The target is CyaY, a bacterial iron donor protein of the frataxin family. Its site is a face of β-sheet bearing Val64, Met66, Ser68, Trp77 and Ser79, bordered by a helical turn from Thr71 to Thr73 and by loops carrying Tyr82, Arg97 and Asp98. The complexes described here are computer models, and every binding outcome is a prediction drawn from them rather than a measurement.

Target sequence: MPTRSDFANDSLFRGAVQDVYEALAEQFEDILEELEESNPTKADFFEPQLSAGSLTIAFEDNSVFMLSQQTPTHEIWLSANYTAWHFLCQQGQWIERDSGDAMTDILAQLLCEKIGLEVQIQL

Starting binder, a 90-residue minibinder: MSFRERRRRVFRRVVERLRREVERHAGYSYADLRELAKEGLTFWGKVLYLSGLLTEEEFRELMSILSSDPEASAEELVRAAEEFFERITA

In silico complex, binder last:
Amino acid sequence: MPTRSDFANDSLFRGAVQDVYEALAEQFEDILEELEESNPTKADFFEPQLSAGSLTIAFEDNSVFMLSQQTPTHEIWLSANYTAWHFLCQQGQWIERDSGDAMTDILAQLLCEKIGLEVQIQL
Amino acid sequence: MSFRERRRRVFRRVVERLRREVERHAGYSYADLRELAKEGLTFWGKVLYLSGLLTEEEFRELMSILSSDPEASAEELVRAAEEFFERITA
């Protein structure tokens, strides 16, 4: 059974998602700076890109992580390696709807596996 | 495994995921389910295109299919995508 949305309307949901994307983009720039020092070749291909409703990161192996909003459910969807996670905002935290894992922990783990750099992501 | 076989396997997984999403939200209105399916297929279409499993032409055709019938149900959208995926991997 799907969990009820914390957002009163779609506009509030979209605003919250935009705030997440802006915060992540800033942290991805910090990660890129660290990666440039530790592995410049991978850094050349690490390419975050923010667009309407989505945030993507491209990597050296031509794979892509993609975050996108899902308006009817008030979720953020993440794809990595053709696996999907679905995050709900509960009490100001974005958590995976089935496991309860924090979106930031999942992203940090996936990035570590992809670029070989231990990172912390906080929203 | 061939590129065609790899695409077919991934496409099947995408369709299965979308069907489960529609089923999971069966209590939603017709309009909300339709939008869920359309946004979900757009999400996966972009992932597949950016990952090299759809050409730009195939991606544009998929987007056209999703927009061709403003009255299509969620189930009809997923089925149309499935038929498209089967056609391009035949």

The binder meets the site mainly through its first two helices. Throughout, mutated residues belong to the binder, and the partners they touch belong to the target.

The first round makes Leu36Tyr in the second helix, where leucine rests against Gln70, Pro72 and Trp77. By the model, the mutant is less likely to bind. Tyrosine reaches Thr73 but leaves Gln70, and the binder's Glu21 loses its hydrogen bond to His86. The bulky ring may disturb the fit nearby.

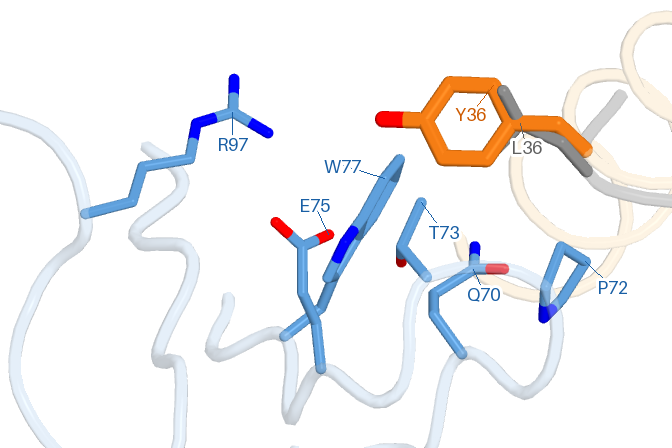
Leu36Tyr near the target's Gln70, Pro72, Thr73 and Trp77, with the old side chain gray, the new one orange and target residues blue. The close-ups each come from a single predicted structure, whose polar contacts are dashed; only those that persist from model to model count as bonds in the text.

The second round pairs Leu36Phe with Leu53Ile, which alters a loop residue lying against Tyr82. Binding becomes less likely in the model. Ile53 keeps its partner, while Phe36 shifts as tyrosine did and the Glu21 bond to His86 again disappears. This points toward ring bulk rather than the hydroxyl, although the paired mutation prevents a firm assignment.

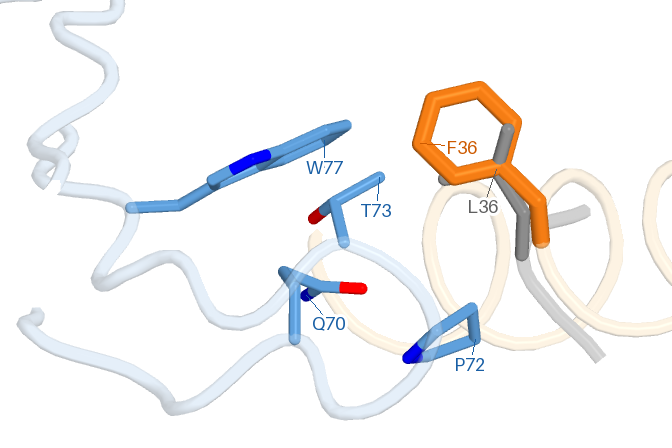
Leu36Phe beside the target's Gln70, Pro72, Thr73 and Trp77.

Glu21Lys and Arg24Gln come next, in the first helix. Glu21 lies on Trp77, hydrogen-bonds to His86 and forms a salt bridge with Arg97, while Arg24 pairs with Asp98. The model finds this variant far less likely to bind. Lys21 gains a salt bridge to Glu75 but brings positive charge near Arg97, and Gln24 makes no lasting contact. Breaking both original ion pairs probably outweighs the new one.

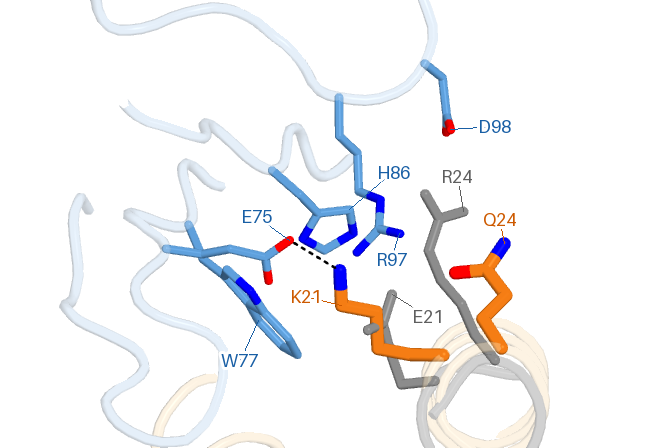
Glu21Lys and Arg24Gln with the target's Glu75, Trp77, His86, Arg97 and Asp98.

Phe43Met replaces a ring in the second helix that covers Met66, Ser68, Trp77 and Ser79. The design is more likely to bind, by the model, and becomes the best so far. Methionine retains Met66, Ser68 and Trp77, and the backbone of the binder's Leu36 gains a hydrogen bond to Gln70. A flexible nonpolar chain may let the helix settle more comfortably on the sheet.

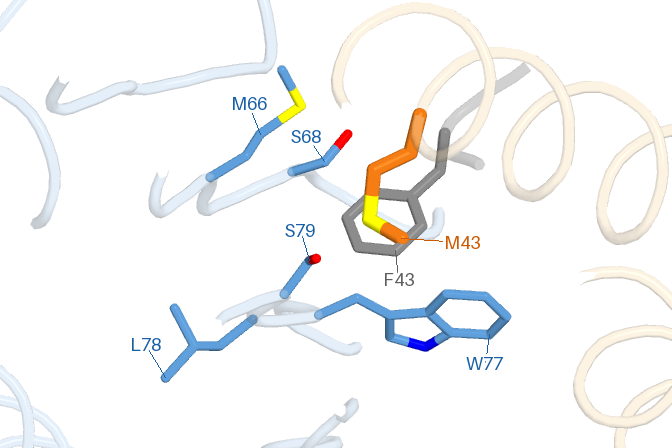
Phe43Met over the target's Met66, Ser68, Trp77 and Ser79.

With Met43 in place, Leu36Tyr is tried again, the leucine now touching Gln70 and Pro72. The predicted chance of binding falls. Tyrosine adds Thr73 and Trp77, but hydrogen bonds from the binder's Arg17 to Tyr82 and from its Glu21 to His86 vanish. Extra local packing seems to come at the first helix's expense.

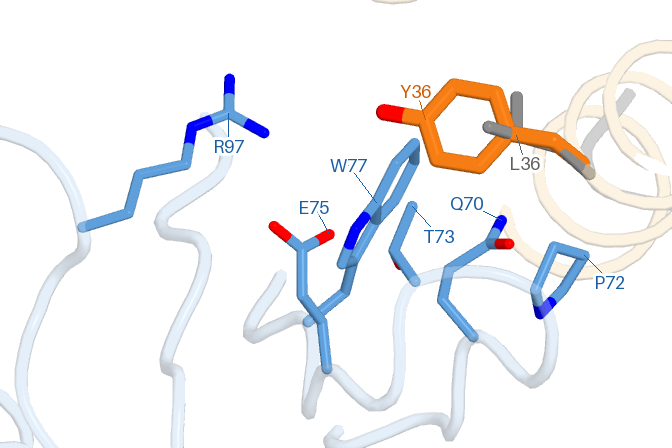
Leu36Tyr among the target's Gln70, Pro72, Thr73 and Trp77.

The next round combines Glu21Asp, shortening the acid that reaches Trp77, His86 and Arg97, with Met43Gln on the sheet. The model rates the pair less likely to bind. Asp21 keeps the salt bridge and bonds to Gln70, but loses Trp77 and His86. Gln43 keeps methionine's neighbors while placing an amide against largely nonpolar surface. Either lost reach or added polarity could be responsible.

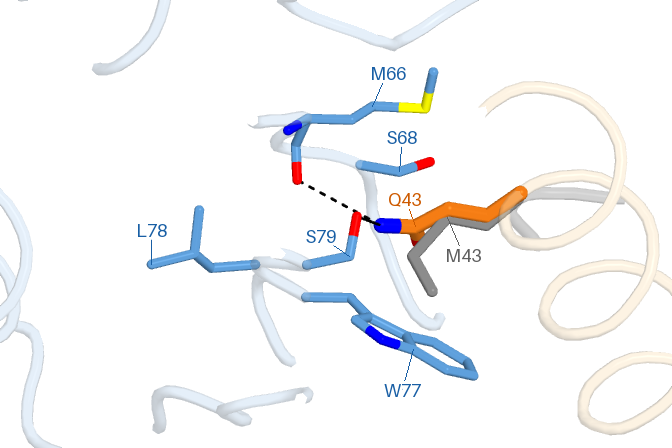
Met43Gln with the target's Met66, Ser68 and Trp77.

Met43Ser, made alone, trims the side chain lying across Met66, Ser68 and Trp77. This design, too, is less likely to bind by the model. Serine hydrogen-bonds to Ser68 but gives up the packing, which suggests that a small polar group cannot replace nonpolar coverage here.

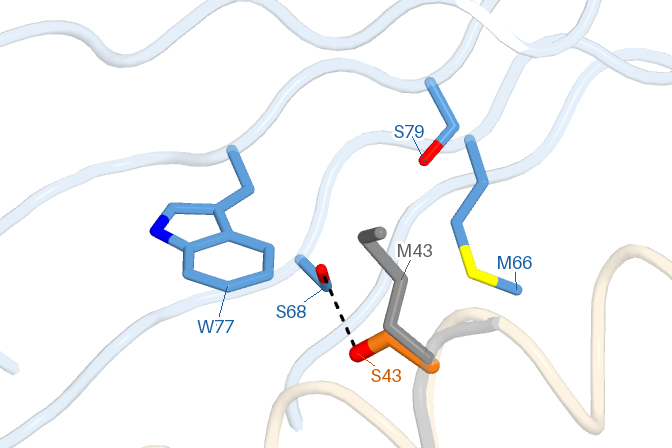
Met43Ser facing the target's Met66, Ser68, Trp77 and Ser79.

Glu39Arg reverses the charge of a residue hydrogen-bonded to the side chain and backbone of Thr71. The modeled likelihood of binding hardly moves, and the mutation is not kept. Arginine lies against Gln70 instead, so the Thr71 bonds appear dispensable or compensated.

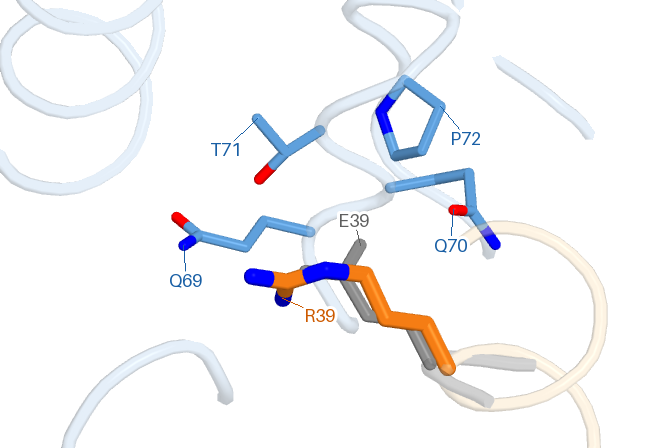
Glu39Arg near the target's Gln70, Thr71 and Pro72.

Arg17Gln and Ser51Thr alter opposite flanks of Tyr82. Arg17 bonds to its backbone and touches Thr83, while Ser51 also hydrogen-bonds to the tyrosine. Together the mutations make binding more likely in the model, and both join Met43 in the best design so far. Gln17 bonds to the backbones of Tyr82 and Ala84, and the binder's Arg13 gains bonds to Tyr82 and Thr83. Thr51 keeps its hydrogen bond and, with an added methyl group, packs against Ser63, Val64 and Tyr82. The loop seems more closely held, though neither mutation can be credited alone.

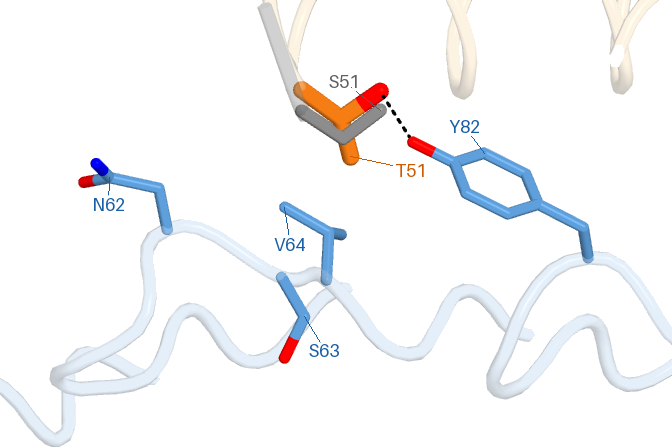
Ser51Thr beside the target's Ser63, Val64 and Tyr82.

Glu35Gln removes the charge from a residue resting on Pro72. The model sees about the same chance of binding, and glutamate stays. Glutamine makes the same contact, which evidently needs no charge.

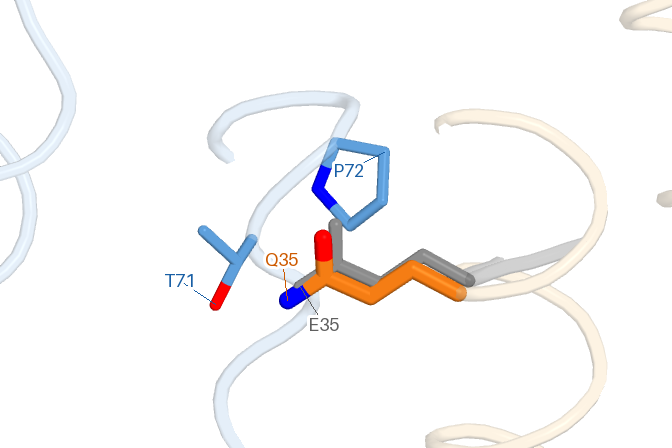
Glu35Gln next to the target's Thr71 and Pro72.

Arg13Lys and Leu53Arg change two residues that touch Tyr82, the arginine also bonding to its backbone and to Thr83. Predicted binding is essentially level, and neither is adopted. Lys13 keeps Thr83 and moves its backbone bond to Asn81, while Arg53 only grazes Tyr82. This edge of the interface appears tolerant.

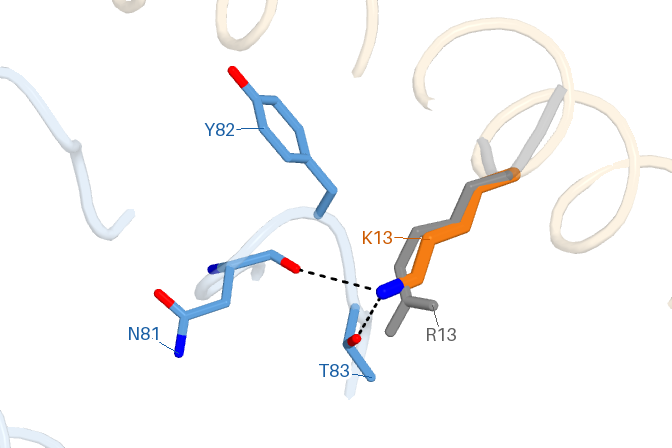
Arg13Lys with the target's Asn81, Tyr82 and Thr83.

Val10Ser and Asp32Glu follow, at positions packed against Tyr82 and Pro72 respectively. The resulting binder is less likely to bind, by the model. Ser10 still touches Tyr82, but Glu32 leaves Pro72 for a salt bridge with Arg4, and the binder's Tyr28 also loses Pro72. Uncovering the proline may be costly, as may a polar residue beside the tyrosine ring.

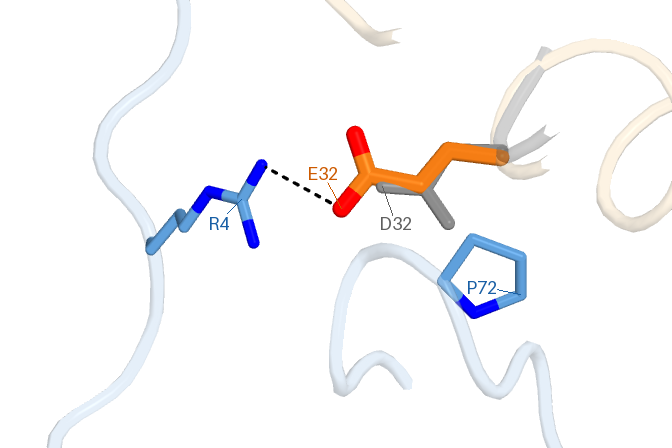
Asp32Glu with the target's Arg4 and Pro72.

Glu21Met and Glu35Leu put nonpolar chains in place of the acid at His86 and Arg97 and the acid on Pro72. The model's prospects for binding decline. Leu35 keeps Pro72 and adds Thr71, whereas Met21 retains only Trp77. The missing hydrogen bond and salt bridge are the likelier cause.

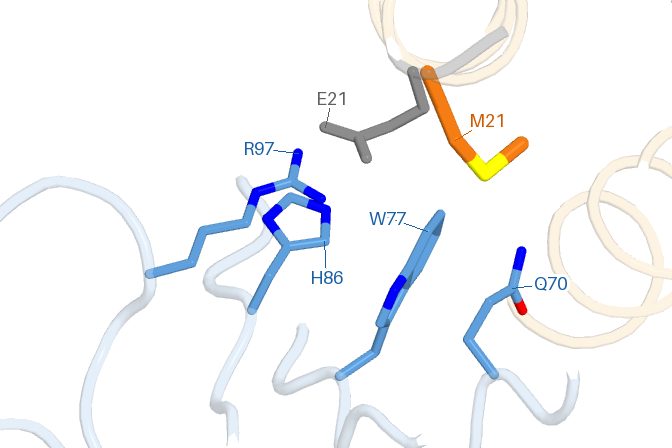
Glu21Met near the target's Trp77, His86 and Arg97.

Val14Ala shortens a residue that merely brushes Tyr82, and Leu53Ile again varies one packed against it. The pair is about as likely to bind in the model and is set aside. Ala14 has no stable contact, and Ile53 preserves the packing. This tolerance supports the suspicion that Phe36 caused the second round's loss.

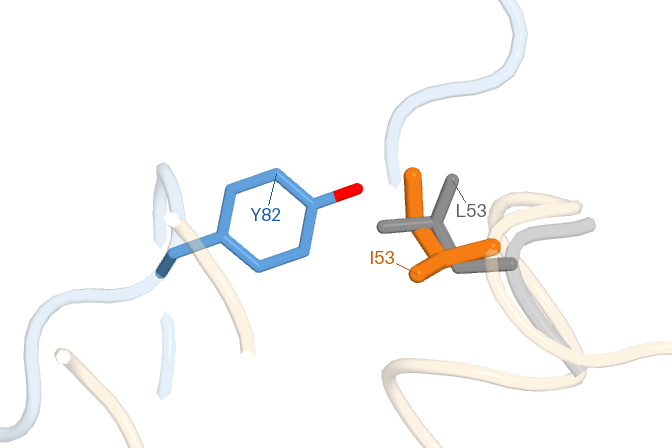
Leu53Ile beside the target's Tyr82.

Arg6Lys changes another residue at the fringe of Tyr82, while Glu21Leu replaces the partner of His86 and Arg97. Binding is less likely, by the model. Lys6 loses its marginal contact, and Leu21, like methionine, holds only Trp77. Every replacement of Glu21 has had a companion mutation, but the repeated losses suggest that both its charge and its length matter.

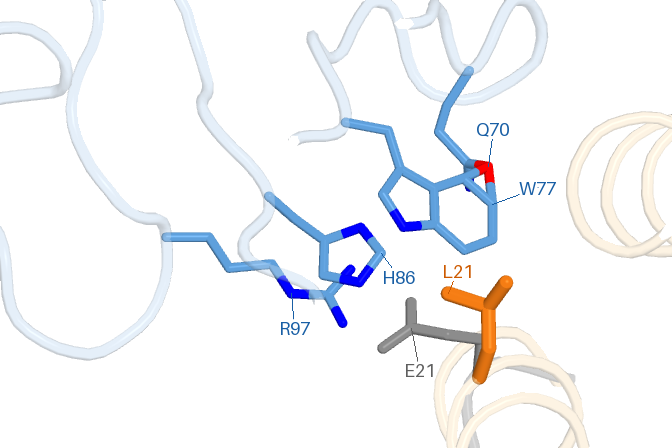
Glu21Leu with the target's Trp77, His86 and Arg97.

Tyr28Phe removes the hydroxyl from a ring lying on Pro72 and Thr73, and Glu39Arg again replaces the partner of Thr71. The prediction shows no clear change, so neither goes forward. Phe28 keeps the same packing and Arg39 turns to Gln70, implying that the ring suffices at position 28.

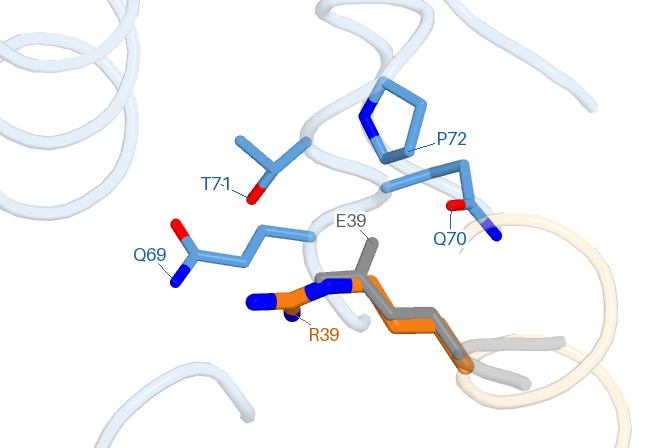
Glu39Arg alongside the target's Gln70, Thr71 and Pro72.

Val10Leu enlarges a residue on Tyr82, and Arg24Lys exchanges the base that touches Arg97 and pairs with Asp98. The model judges binding about equally likely, leaving the best design so far unchanged. Leu10 remains on Tyr82 and Lys24 preserves the salt bridge, so each probably supplies the same essential chemistry.

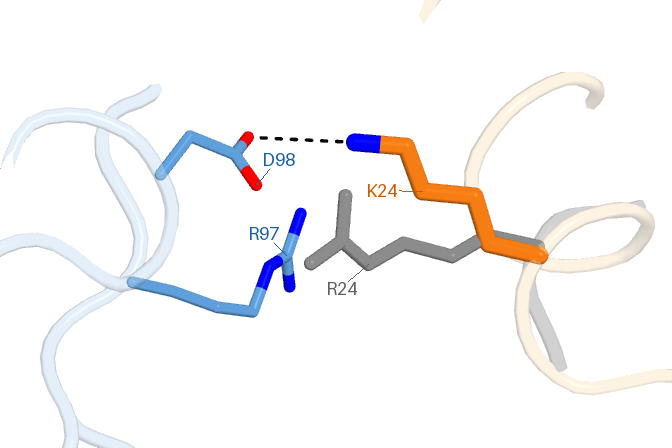
Arg24Lys near the target's Arg97 and Asp98.

Leu48Trp enlarges a residue packed on Tyr82, while Thr51Ser removes the methyl group from the residue touching Ser63, Val64 and Tyr82. The variant is less likely to bind, according to the model. Trp48 finds no lasting partner, Ser51 loses Tyr82 and only skims the neighboring strand, and the binder's Gln17 loses its bonds to the loop backbone. Either mutation could have loosened the fit around Tyr82.

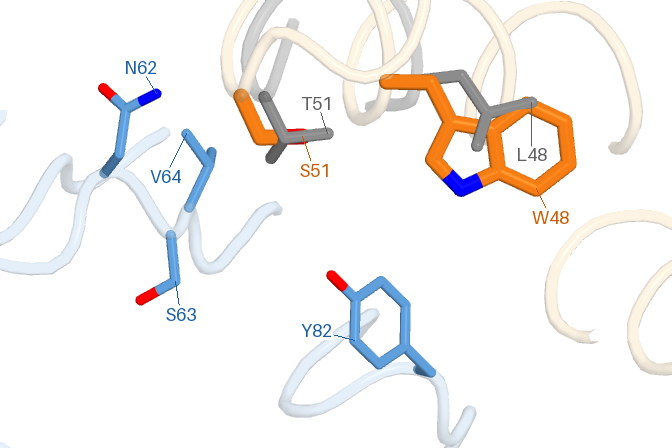
Thr51Ser and Leu48Trp with the target's Asn62, Ser63, Val64 and Tyr82.

The best design overall carries Arg17Gln, Phe43Met and Ser51Thr. By the model, it is far more likely to bind than the starting design, and its interface is predicted with confidence.

Final binder: MSFRERRRRVFRRVVEQLRREVERHAGYSYADLRELAKEGLTMWGKVLYLTGLLTEEEFRELMSILSSDPEASAEELVRAAEEFFERITA

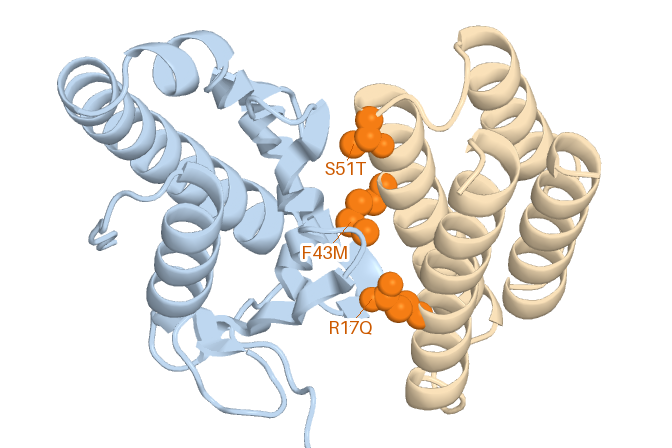
The final complex, with the target pale blue, the binder pale orange and side chains that differ from the start shown as orange spheres.

Against this target, the predictions favor moderately sized nonpolar side chains at the center: methionine at binder position 43, over the target's Ser68 and Trp77, and leucine at 36, against Gln70 and Pro72. Around the target's Tyr82, they favor Gln17 bonding to the loop backbone together with Thr51 packing beside the ring, supported by Val10 and Leu48. At the charged edge, they favor glutamate at 21 for His86 and Arg97, with arginine or lysine at 24 for Asp98.

Binder positions 13, 14, 28, 35, 39 and 53 accept some variation, although Pro72 seems best kept covered. The predictions argue against aromatic rings at 36, serine at 43 and, less directly, tryptophan at 48 or any tested replacement of Glu21. A new contact is a poor bargain here when it displaces the packing and hydrogen bonds already in place.